Mutating a nanobody against oncomodulin-1

The surface of oncomodulin-1 that this nanobody covers joins the target's N-terminal stretch to a helical region further along the chain. It mixes acidic and other polar side chains with a few hydrophobic ones. Oncomodulin-1 is a small calcium-binding protein, here from placental mammals.

Target sequence: MSITDVLSADDIAAALQECRDPDTFEPQKFFQTSGLSKMSANQVKDVFRFIDNDQSGYLDEEELKFFLQKFESGARELTESETKSLMAAADNDGDGKIGAEEFQEMVHS

Starting nanobody: EVQLVESGGGLVQTGDSLRLSCAASGSLSEILSMAWFRQAPGKQRELVARVYSSGSTRYADFAKVRFTISRDTAKQTVYLQMSSLRPEDTAVYYCAVRDINGRYWGQGTQVTVSS

Predicted starting complex, target first:
Amino acid sequence: MSITDVLSADDIAAALQECRDPDTFEPQKFFQTSGLSKMSANQVKDVFRFIDNDQSGYLDEEELKFFLQKFESGARELTESETKSLMAAADNDGDGKIGAEEFQEMVHS
Amino acid sequence: EVQLVESGGGLVQTGDSLRLSCAASGSLSEILSMAWFRQAPGKQRELVARVYSSGSTRYADFAKVRFTISRDTAKQTVYLQMSSLRPEDTAVYYCAVRDINGRYWGQGTQVTVSS
Repeated sequence: MSITDVLSADDIAAALQECRDPDTFEPQKFFQTSGLSKMSANQVKDVFRFIDNDQSGYLDEEELKFFLQKFESGARELTESETKSLMAAADNDGDGKIGAEEFQEMVHS
Repeated sequence: EVQLVESGGGLVQTGDSLRLSCAASGSLSEILSMAWFRQAPGKQRELVARVYSSGSTRYADFAKVRFTISRDTAKQTVYLQMSSLRPEDTAVYYCAVRDINGRYWGQGTQVTVSS
């Protein structure tokens, strides 16, 4: 089961190139370039379940540092600053966890 | 149960056009991508084109100029417009659909291009 069955490999490569340097990750730019922002709400939630590797129903801060690697295994880790910013942008209720709904809302914000 | 029904295949002459259709139905989650593959006798199945729910498309090199993939999301249907057909395009053409639960295949539709 490959993420490139559901997002174009070219779009993923372009999105990763835009943020290849540390501290250049911008979530909204990544979602636009990768094609995620063009998918329906339910489709985005389905992609979230695909990238939730342990099927816990959420991503926590420890998992978020590997966010880019969920799209390409060779991608860099997010910096601590990028990880905290991504969590803050998505974590609407402050519980330190991002669920499918919060992810979808962030993608479409 | 998921059903994929391909149609539009047939016997045509070199230079002709054909339009393939594939309608998906059954217990699918929202479709994440739809694709056409083909398999000629003695060869492995190969991707022809894919359309993603983002609207992006991908084509095999042999298809980039002569074939166009499109979809009708409301009908859960994918199309392949084939132009300038050649004898080497002769194959069984298969529809494939991807949702969160897996990839599903149709039964195939034969395309035969005579010289």

Nothing here was tested at the bench: all structures and effects on binding are computed predictions. Residues are numbered sequentially along each chain, not by an antibody scheme. Mutations are always in the nanobody, whose binding loops are CDR1, CDR2 and CDR3. Each mutant is built on and compared with the baseline, the best design so far.

1. What happens with Ser33Arg in CDR1 and Arg98Phe in CDR3? The pair is predicted to destabilize the complex severely. Ser33 hydrogen-bonds to the backbone of the target's Asp5, and Arg98 rests against its Met1. The mutant cannot be placed reliably on the target. Arginine may be too long for the serine's spot, and phenylalanine removes a positive charge near an acidic surface.

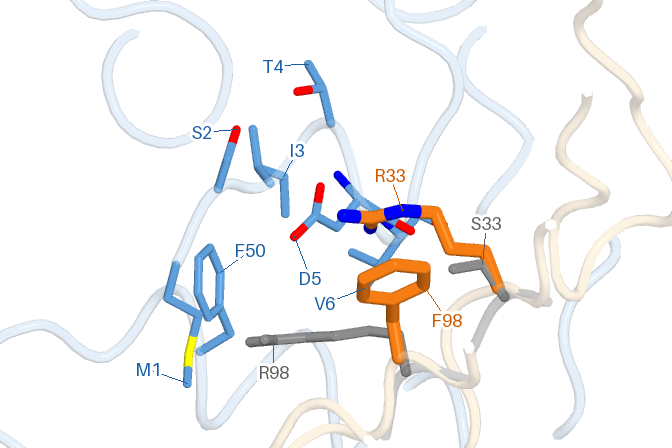
Ser33Arg and Arg98Phe, laid onto the baseline pose near target Met1, Asp5 and Val6, with old side chains gray, new ones orange and target residues blue. Throughout, dashed lines are the polar contacts of just the one model drawn; the text counts only contacts that most of the models share.

2. How does CDR2 respond to Tyr52Phe with Ser53Gln? Predicted affinity decreases sharply. Tyr52 lies along target residues Asp5 to Ser8 and hydrogen-bonds to the Thr4 backbone, while Ser53 only grazes Lys38, Met39 and Gln43. The mutant's position is uncertain. Phenylalanine lacks the bonding hydroxyl and glutamine needs more room than serine, so either could be responsible.

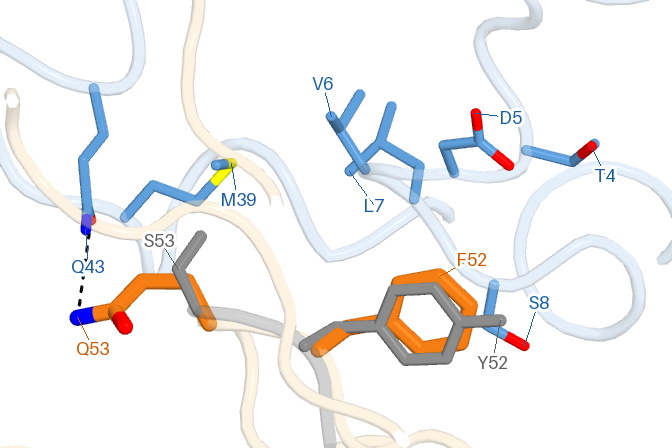
Tyr52Phe and Ser53Gln beside target Thr4 to Ser8, Met39 and Gln43.

3. What comes of Arg58Lys in CDR2 and Arg103Gly in CDR3? This mutant is predicted to bind more tightly and becomes the baseline. Arg58 only brushed the target's Ala9 and Asp10, but Arg103 formed a salt bridge with Asp5. Neither replacement keeps a lasting contact. The contacts do not explain the gain, though the salt bridge appears dispensable.

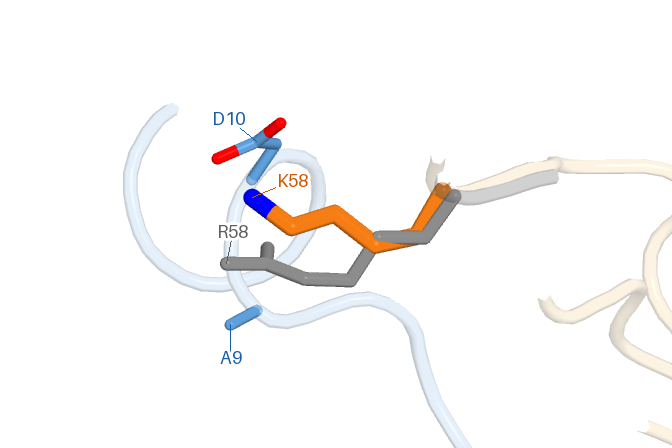
Arg58Lys near target Ala9 and Asp10.

4. And Leu32Thr in CDR1 with Ser54Tyr in CDR2? They are expected to hurt badly. Leu32 nestles among the target's Val6, Gln43, Asp46 and Phe50, and Ser54 sits against Gly35. No dependable binding arrangement emerges. Threonine offers less hydrophobic surface than leucine, and a tyrosine ring may not fit where the backbone of a glycine comes so close.

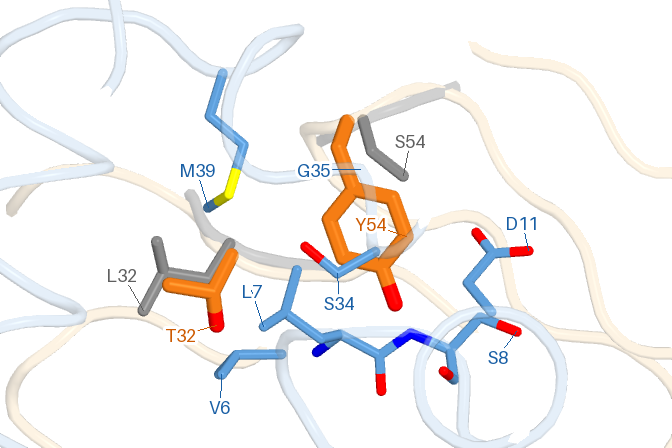
Leu32Thr and Ser54Tyr, overlaid on the baseline pose near target Val6, Gly35 and Met39.

5. What does Tyr52Phe do alongside Gly103Glu? The combination is predicted to stabilize the complex, and both mutations carry forward. Phe52 gives up the hydrogen bond to the target's Thr4 but still covers Asp5 to Ser8. Glu103, like the glycine, has no persistent target contact. The nanobody's Arg98 gains contact with target Val6, while Leu32 and Ile100 lose Phe50. The source of the gain is unclear, but position 52 can evidently manage without its hydroxyl.

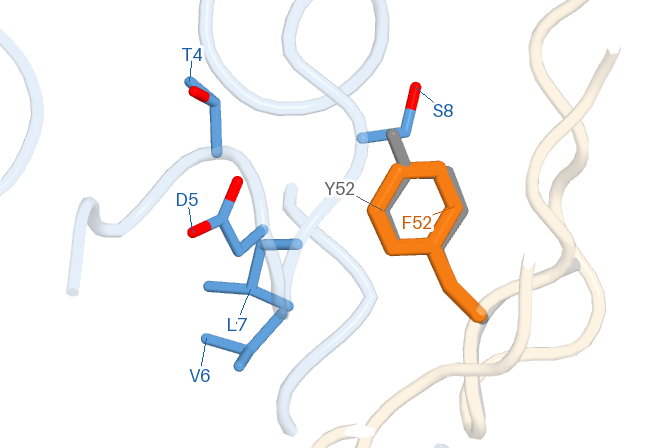
Tyr52Phe against target Thr4 to Ser8.

6. How do Ser56Glu in CDR2 and Ile100Met in CDR3 fare? They are predicted to be very harmful. Ser56 hydrogen-bonds to the target's Asp11, and Ile100 leans on Asp46. The mutant has no trustworthy placement. Glutamate would bring a negative charge up to Asp11, a plausible source of repulsion, while methionine replaces a compact branched side chain with a flexible one.

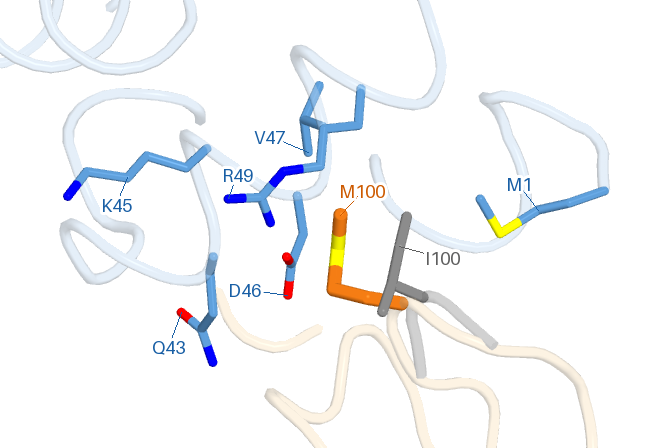
Ile100Met, laid onto the baseline pose near target Met1, Asp46 and Arg49.

7. What about Ser33Phe with Ser54Ala? The mutant is predicted to bind much more weakly. Its orientation on the target is unresolved. Phenylalanine cannot reproduce a serine hydroxyl's bond to the target's Asp5 backbone and, like arginine earlier, is much larger. Alanine beside target Gly35 is the milder change, but its effect cannot be separated.

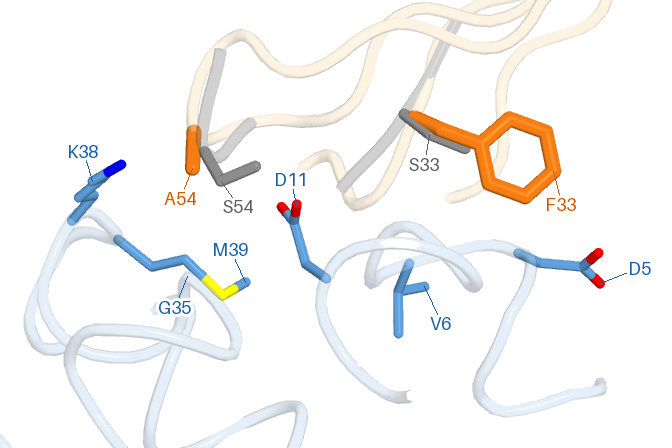
Ser54Ala and Ser33Phe, overlaid on the baseline pose near target Asp5, Val6 and Gly35.

8. What follows from Phe52Trp and Ser53Thr? Predicted affinity decreases steeply. The model cannot settle on how this mutant sits. Tryptophan's double ring may overfill the space along the target's Asp5 to Ser8, and threonine adds a branch near Lys38, Met39 and Gln43. Crowding is a reasonable guess for either.

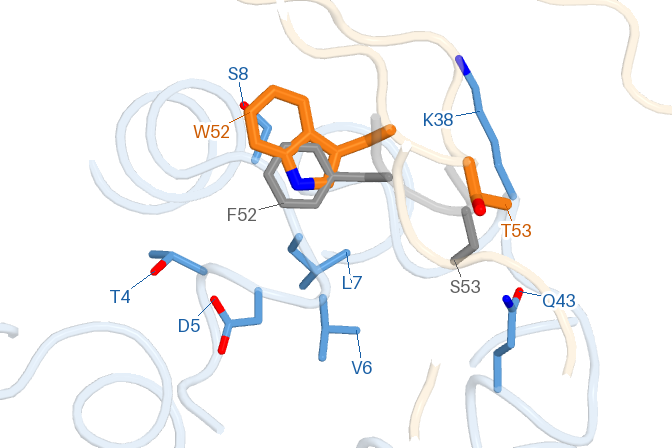
Phe52Trp and Ser53Thr near target Thr4 to Ser8, Lys38 and Gln43.

9. How does the nanobody take Ser33Thr with Phe52Glu? These mutations are predicted to destabilize the complex greatly. No reliable bound structure results. Glutamate removes the ring lying along the target's N-terminal stretch and puts a negative charge near Asp5. Threonine keeps a hydroxyl at position 33, though its extra methyl might disturb the backbone hydrogen bond.

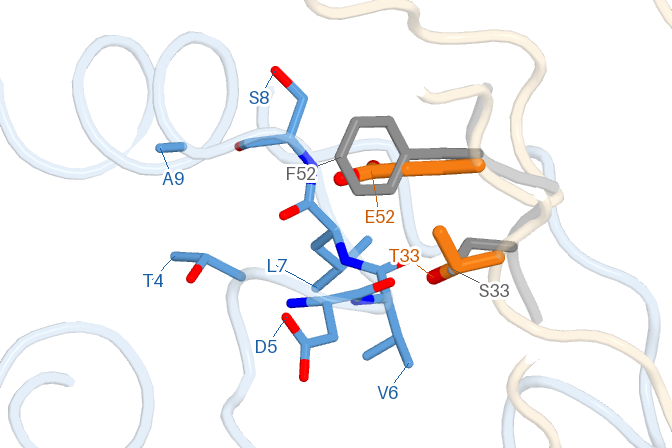
Phe52Glu and Ser33Thr, laid onto the baseline pose beside target Thr4 to Ala9.

10. What is the effect of Phe52Tyr with Glu103Lys? The pair is expected to hurt. Tyr52 regains its hydrogen bond to the target's Thr4, and Leu32 and Ile100 recover Phe50, but Arg98 loses Asp5 and Val6. Lys103 makes no sustained target contact. A positive charge there might shift the nanobody's Arg98 indirectly, although the two mutations are not tested apart.

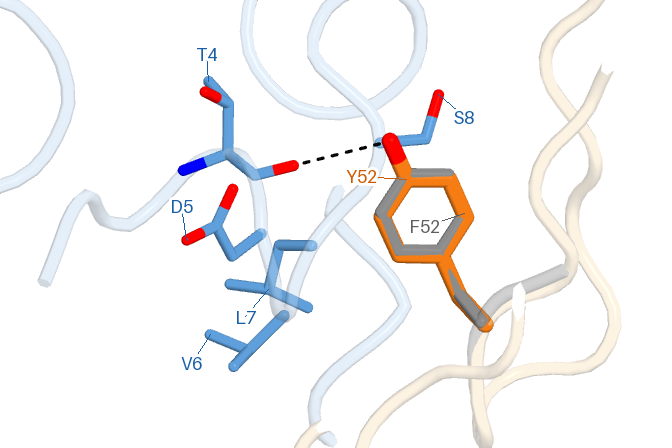
Phe52Tyr alongside target Thr4 to Ser8.

11. Where do Ile31Thr in CDR1 and Arg98Lys lead? They are predicted to be highly harmful. Ile31 bonds through its backbone to the target's Gln43. Arg98 contacts Met1, Asp5 and Val6 and now has a salt bridge with Asp5. The mutant's placement is doubtful. Lysine keeps the charge but lacks arginine's broad, flat tip, and threonine could alter how CDR1 presents its backbone.

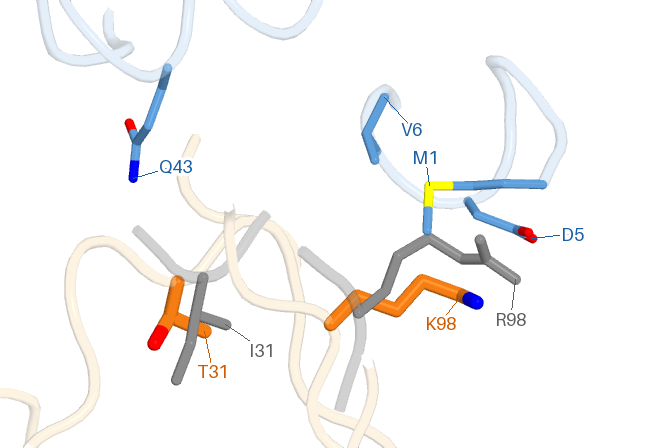
Arg98Lys and Ile31Thr near target Met1, Asp5, Val6 and Gln43.

12. What if Phe52Tyr comes with Ser56Thr? This mutant is predicted to bind more weakly. Tyr52 covers the same target residues as phenylalanine, this time without bonding to Thr4. Thr56 keeps the hydrogen bond to Asp11 and adds close contact with Ser8 and Asp11. The extra methyl might nudge CDR2, but the contacts give no clear cause for the loss.

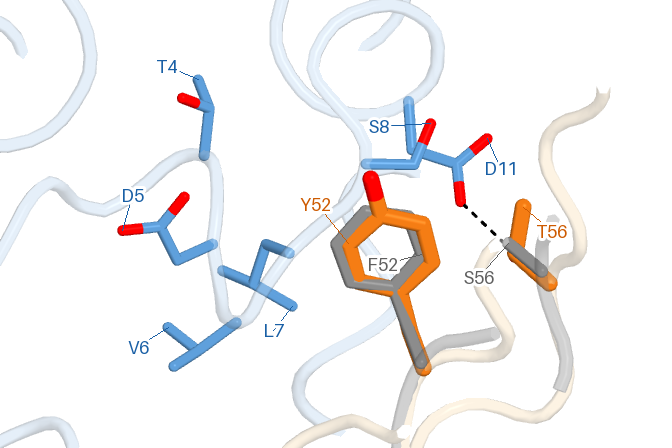
Phe52Tyr and Ser56Thr beside target Thr4 to Ser8 and Asp11.

13. And if Phe52Tyr comes with Glu30Phe in CDR1? Predicted affinity increases, making this the new baseline. Glu30 hydrogen-bonded to the target's Ser40 and Asn42 and lay against Asn42 and Gln43, whereas Phe30 simply rests on Asn42. Tyr52 again bonds to the Thr4 backbone. Removing a negative charge near an acidic target may help, as may the restored bond, but neither mutation can take sole credit.

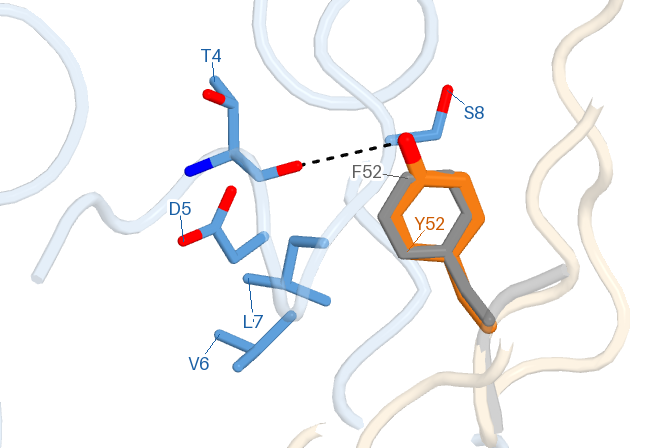
Phe52Tyr next to target Thr4 to Ser8.

14. What results from Tyr52Phe with Arg98Asn? They are expected to hurt greatly. The mutant cannot be positioned with any certainty. Phenylalanine drops the bond to the target's Thr4, and short, neutral asparagine is a poor substitute for an arginine reaching Met1 and Asp5. Since an earlier baseline accommodated Phe52, suspicion leans toward Asn98.

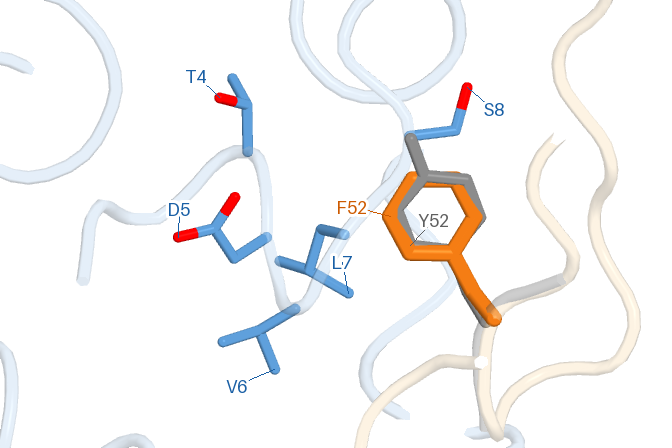
Tyr52Phe beside target Thr4 to Ser8.

15. How does CDR1 handle Ser29Tyr and Phe30Trp? The pair is predicted to destabilize the complex substantially. Ser29 just skims the target's Asp46, and Phe30 lies on Asn42. No convincing docked arrangement is found. Two enlarged neighbors may crowd the target helix or reshape the loop.

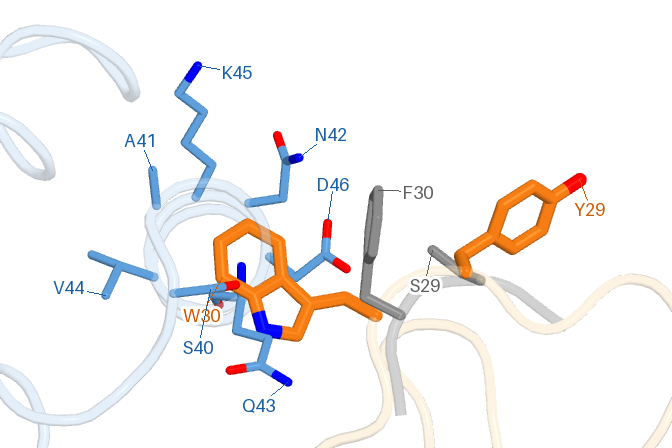
Phe30Trp and Ser29Tyr, overlaid on the baseline pose along target Ser40 to Asp46.

16. What does Tyr52Phe with Asp99Tyr in CDR3 bring? The mutant is predicted to bind far more weakly. Phe52 stays along the target's Asp5 to Ser8 without the Thr4 bond, and Ile100 loses contact with Arg49. Neither aspartate nor tyrosine at 99 engages the target consistently, so any effect from that position is probably indirect, perhaps through the shape of CDR3.

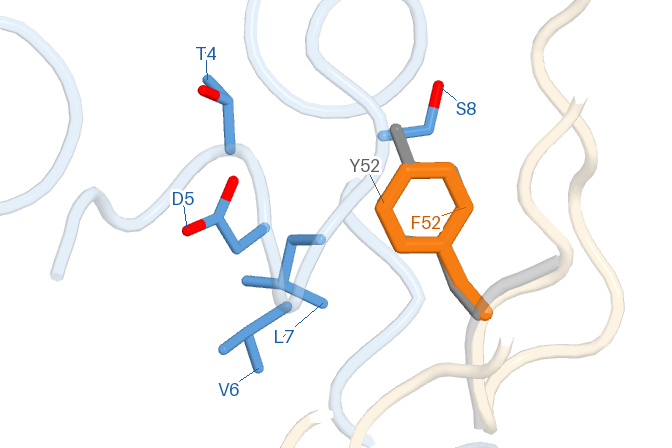
Tyr52Phe facing target Thr4 to Ser8.

17. What happens when Arg98Asn accompanies Asp99Tyr? Predicted affinity decreases by a wide margin. Asn98 keeps the target's Met1 but loses Asp5, and Tyr99 only brushes Met1. Ile100 again loses Arg49. That loss in both Tyr99 mutants suggests that Asp99 helps hold the loop in place, though it is never changed alone.

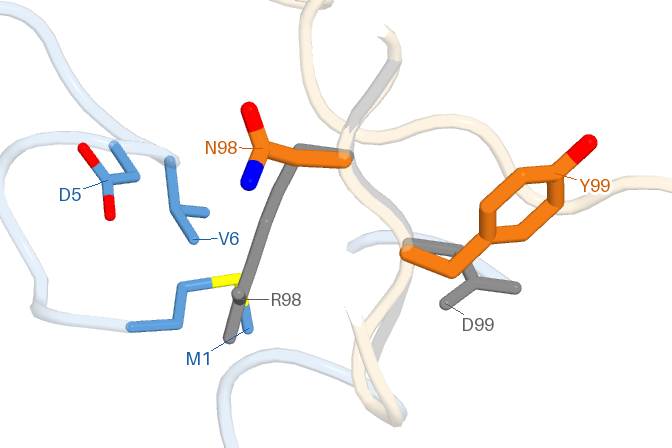
Arg98Asn and Asp99Tyr near target Met1, Asp5 and Val6.

18. How do Arg50Lys in CDR2 and Ile100Lys turn out? They are predicted to be severely harmful. Arg50 makes only glancing contact with the target's Asp5, while Ile100 fits against Asp46, Arg49 and Phe50. The mutant's bound position is undetermined. Lysine at 100 could pair with Asp46, but it would also put a charge beside Arg49 and the hydrophobic Phe50, which may cost more.

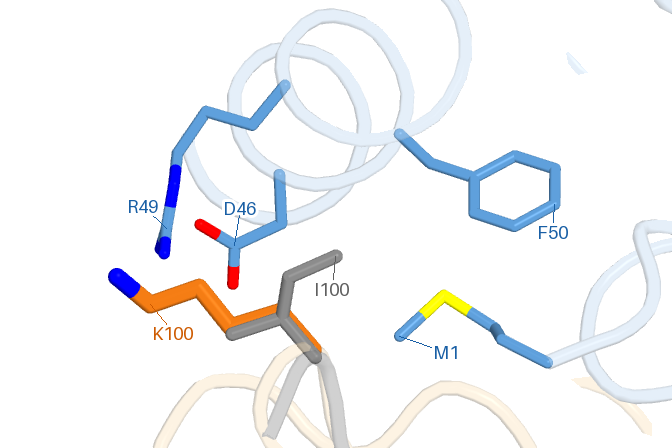
Ile100Lys, laid onto the baseline pose near target Asp46, Arg49 and Phe50.

The best design overall is mutant 13, which differs from the start by Glu30Phe, Arg58Lys and Arg103Glu. It is predicted to bind much more tightly than the starting nanobody, and its interface is modelled with confidence.

Final nanobody: EVQLVESGGGLVQTGDSLRLSCAASGSLSFILSMAWFRQAPGKQRELVARVYSSGSTKYADFAKVRFTISRDTAKQTVYLQMSSLRPEDTAVYYCAVRDINGEYWGQGTQVTVSS

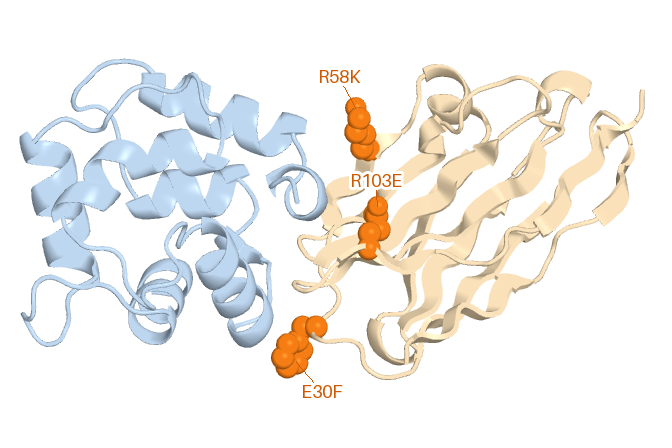
The whole final complex, with the target pale blue, the nanobody pale orange and side chains that differ from the start as orange spheres.

What does this target want from a binder? Mutations always came in pairs, so preferences at single positions are inferences. Along the target's N-terminal stretch, the predictions favor tyrosine or phenylalanine at nanobody position 52, arginine at 98 reaching Met1 and Asp5, and small serines at 33 and 56 bonding to the Asp5 backbone and to Asp11. Toward the helical region, they favor hydrophobic Leu32 and Ile100 around target Asp46, the Ile31 backbone bonded to Gln43, Phe30 on Asn42 and a small Ser54 against Gly35. Away from the main contacts, they favor keeping Asp99 and having glutamate rather than a positive residue at 103.

The predictions argue against enlarging the serines at 29, 33, 53, 54 and 56, against tryptophan at 30 or 52, and against acidic side chains facing target Asp5 or Asp11. They also discourage replacing Arg98 or making Leu32 or Ile100 polar. An extra hydrogen bond or salt bridge does not by itself promise higher predicted affinity, since every improving step gives one up.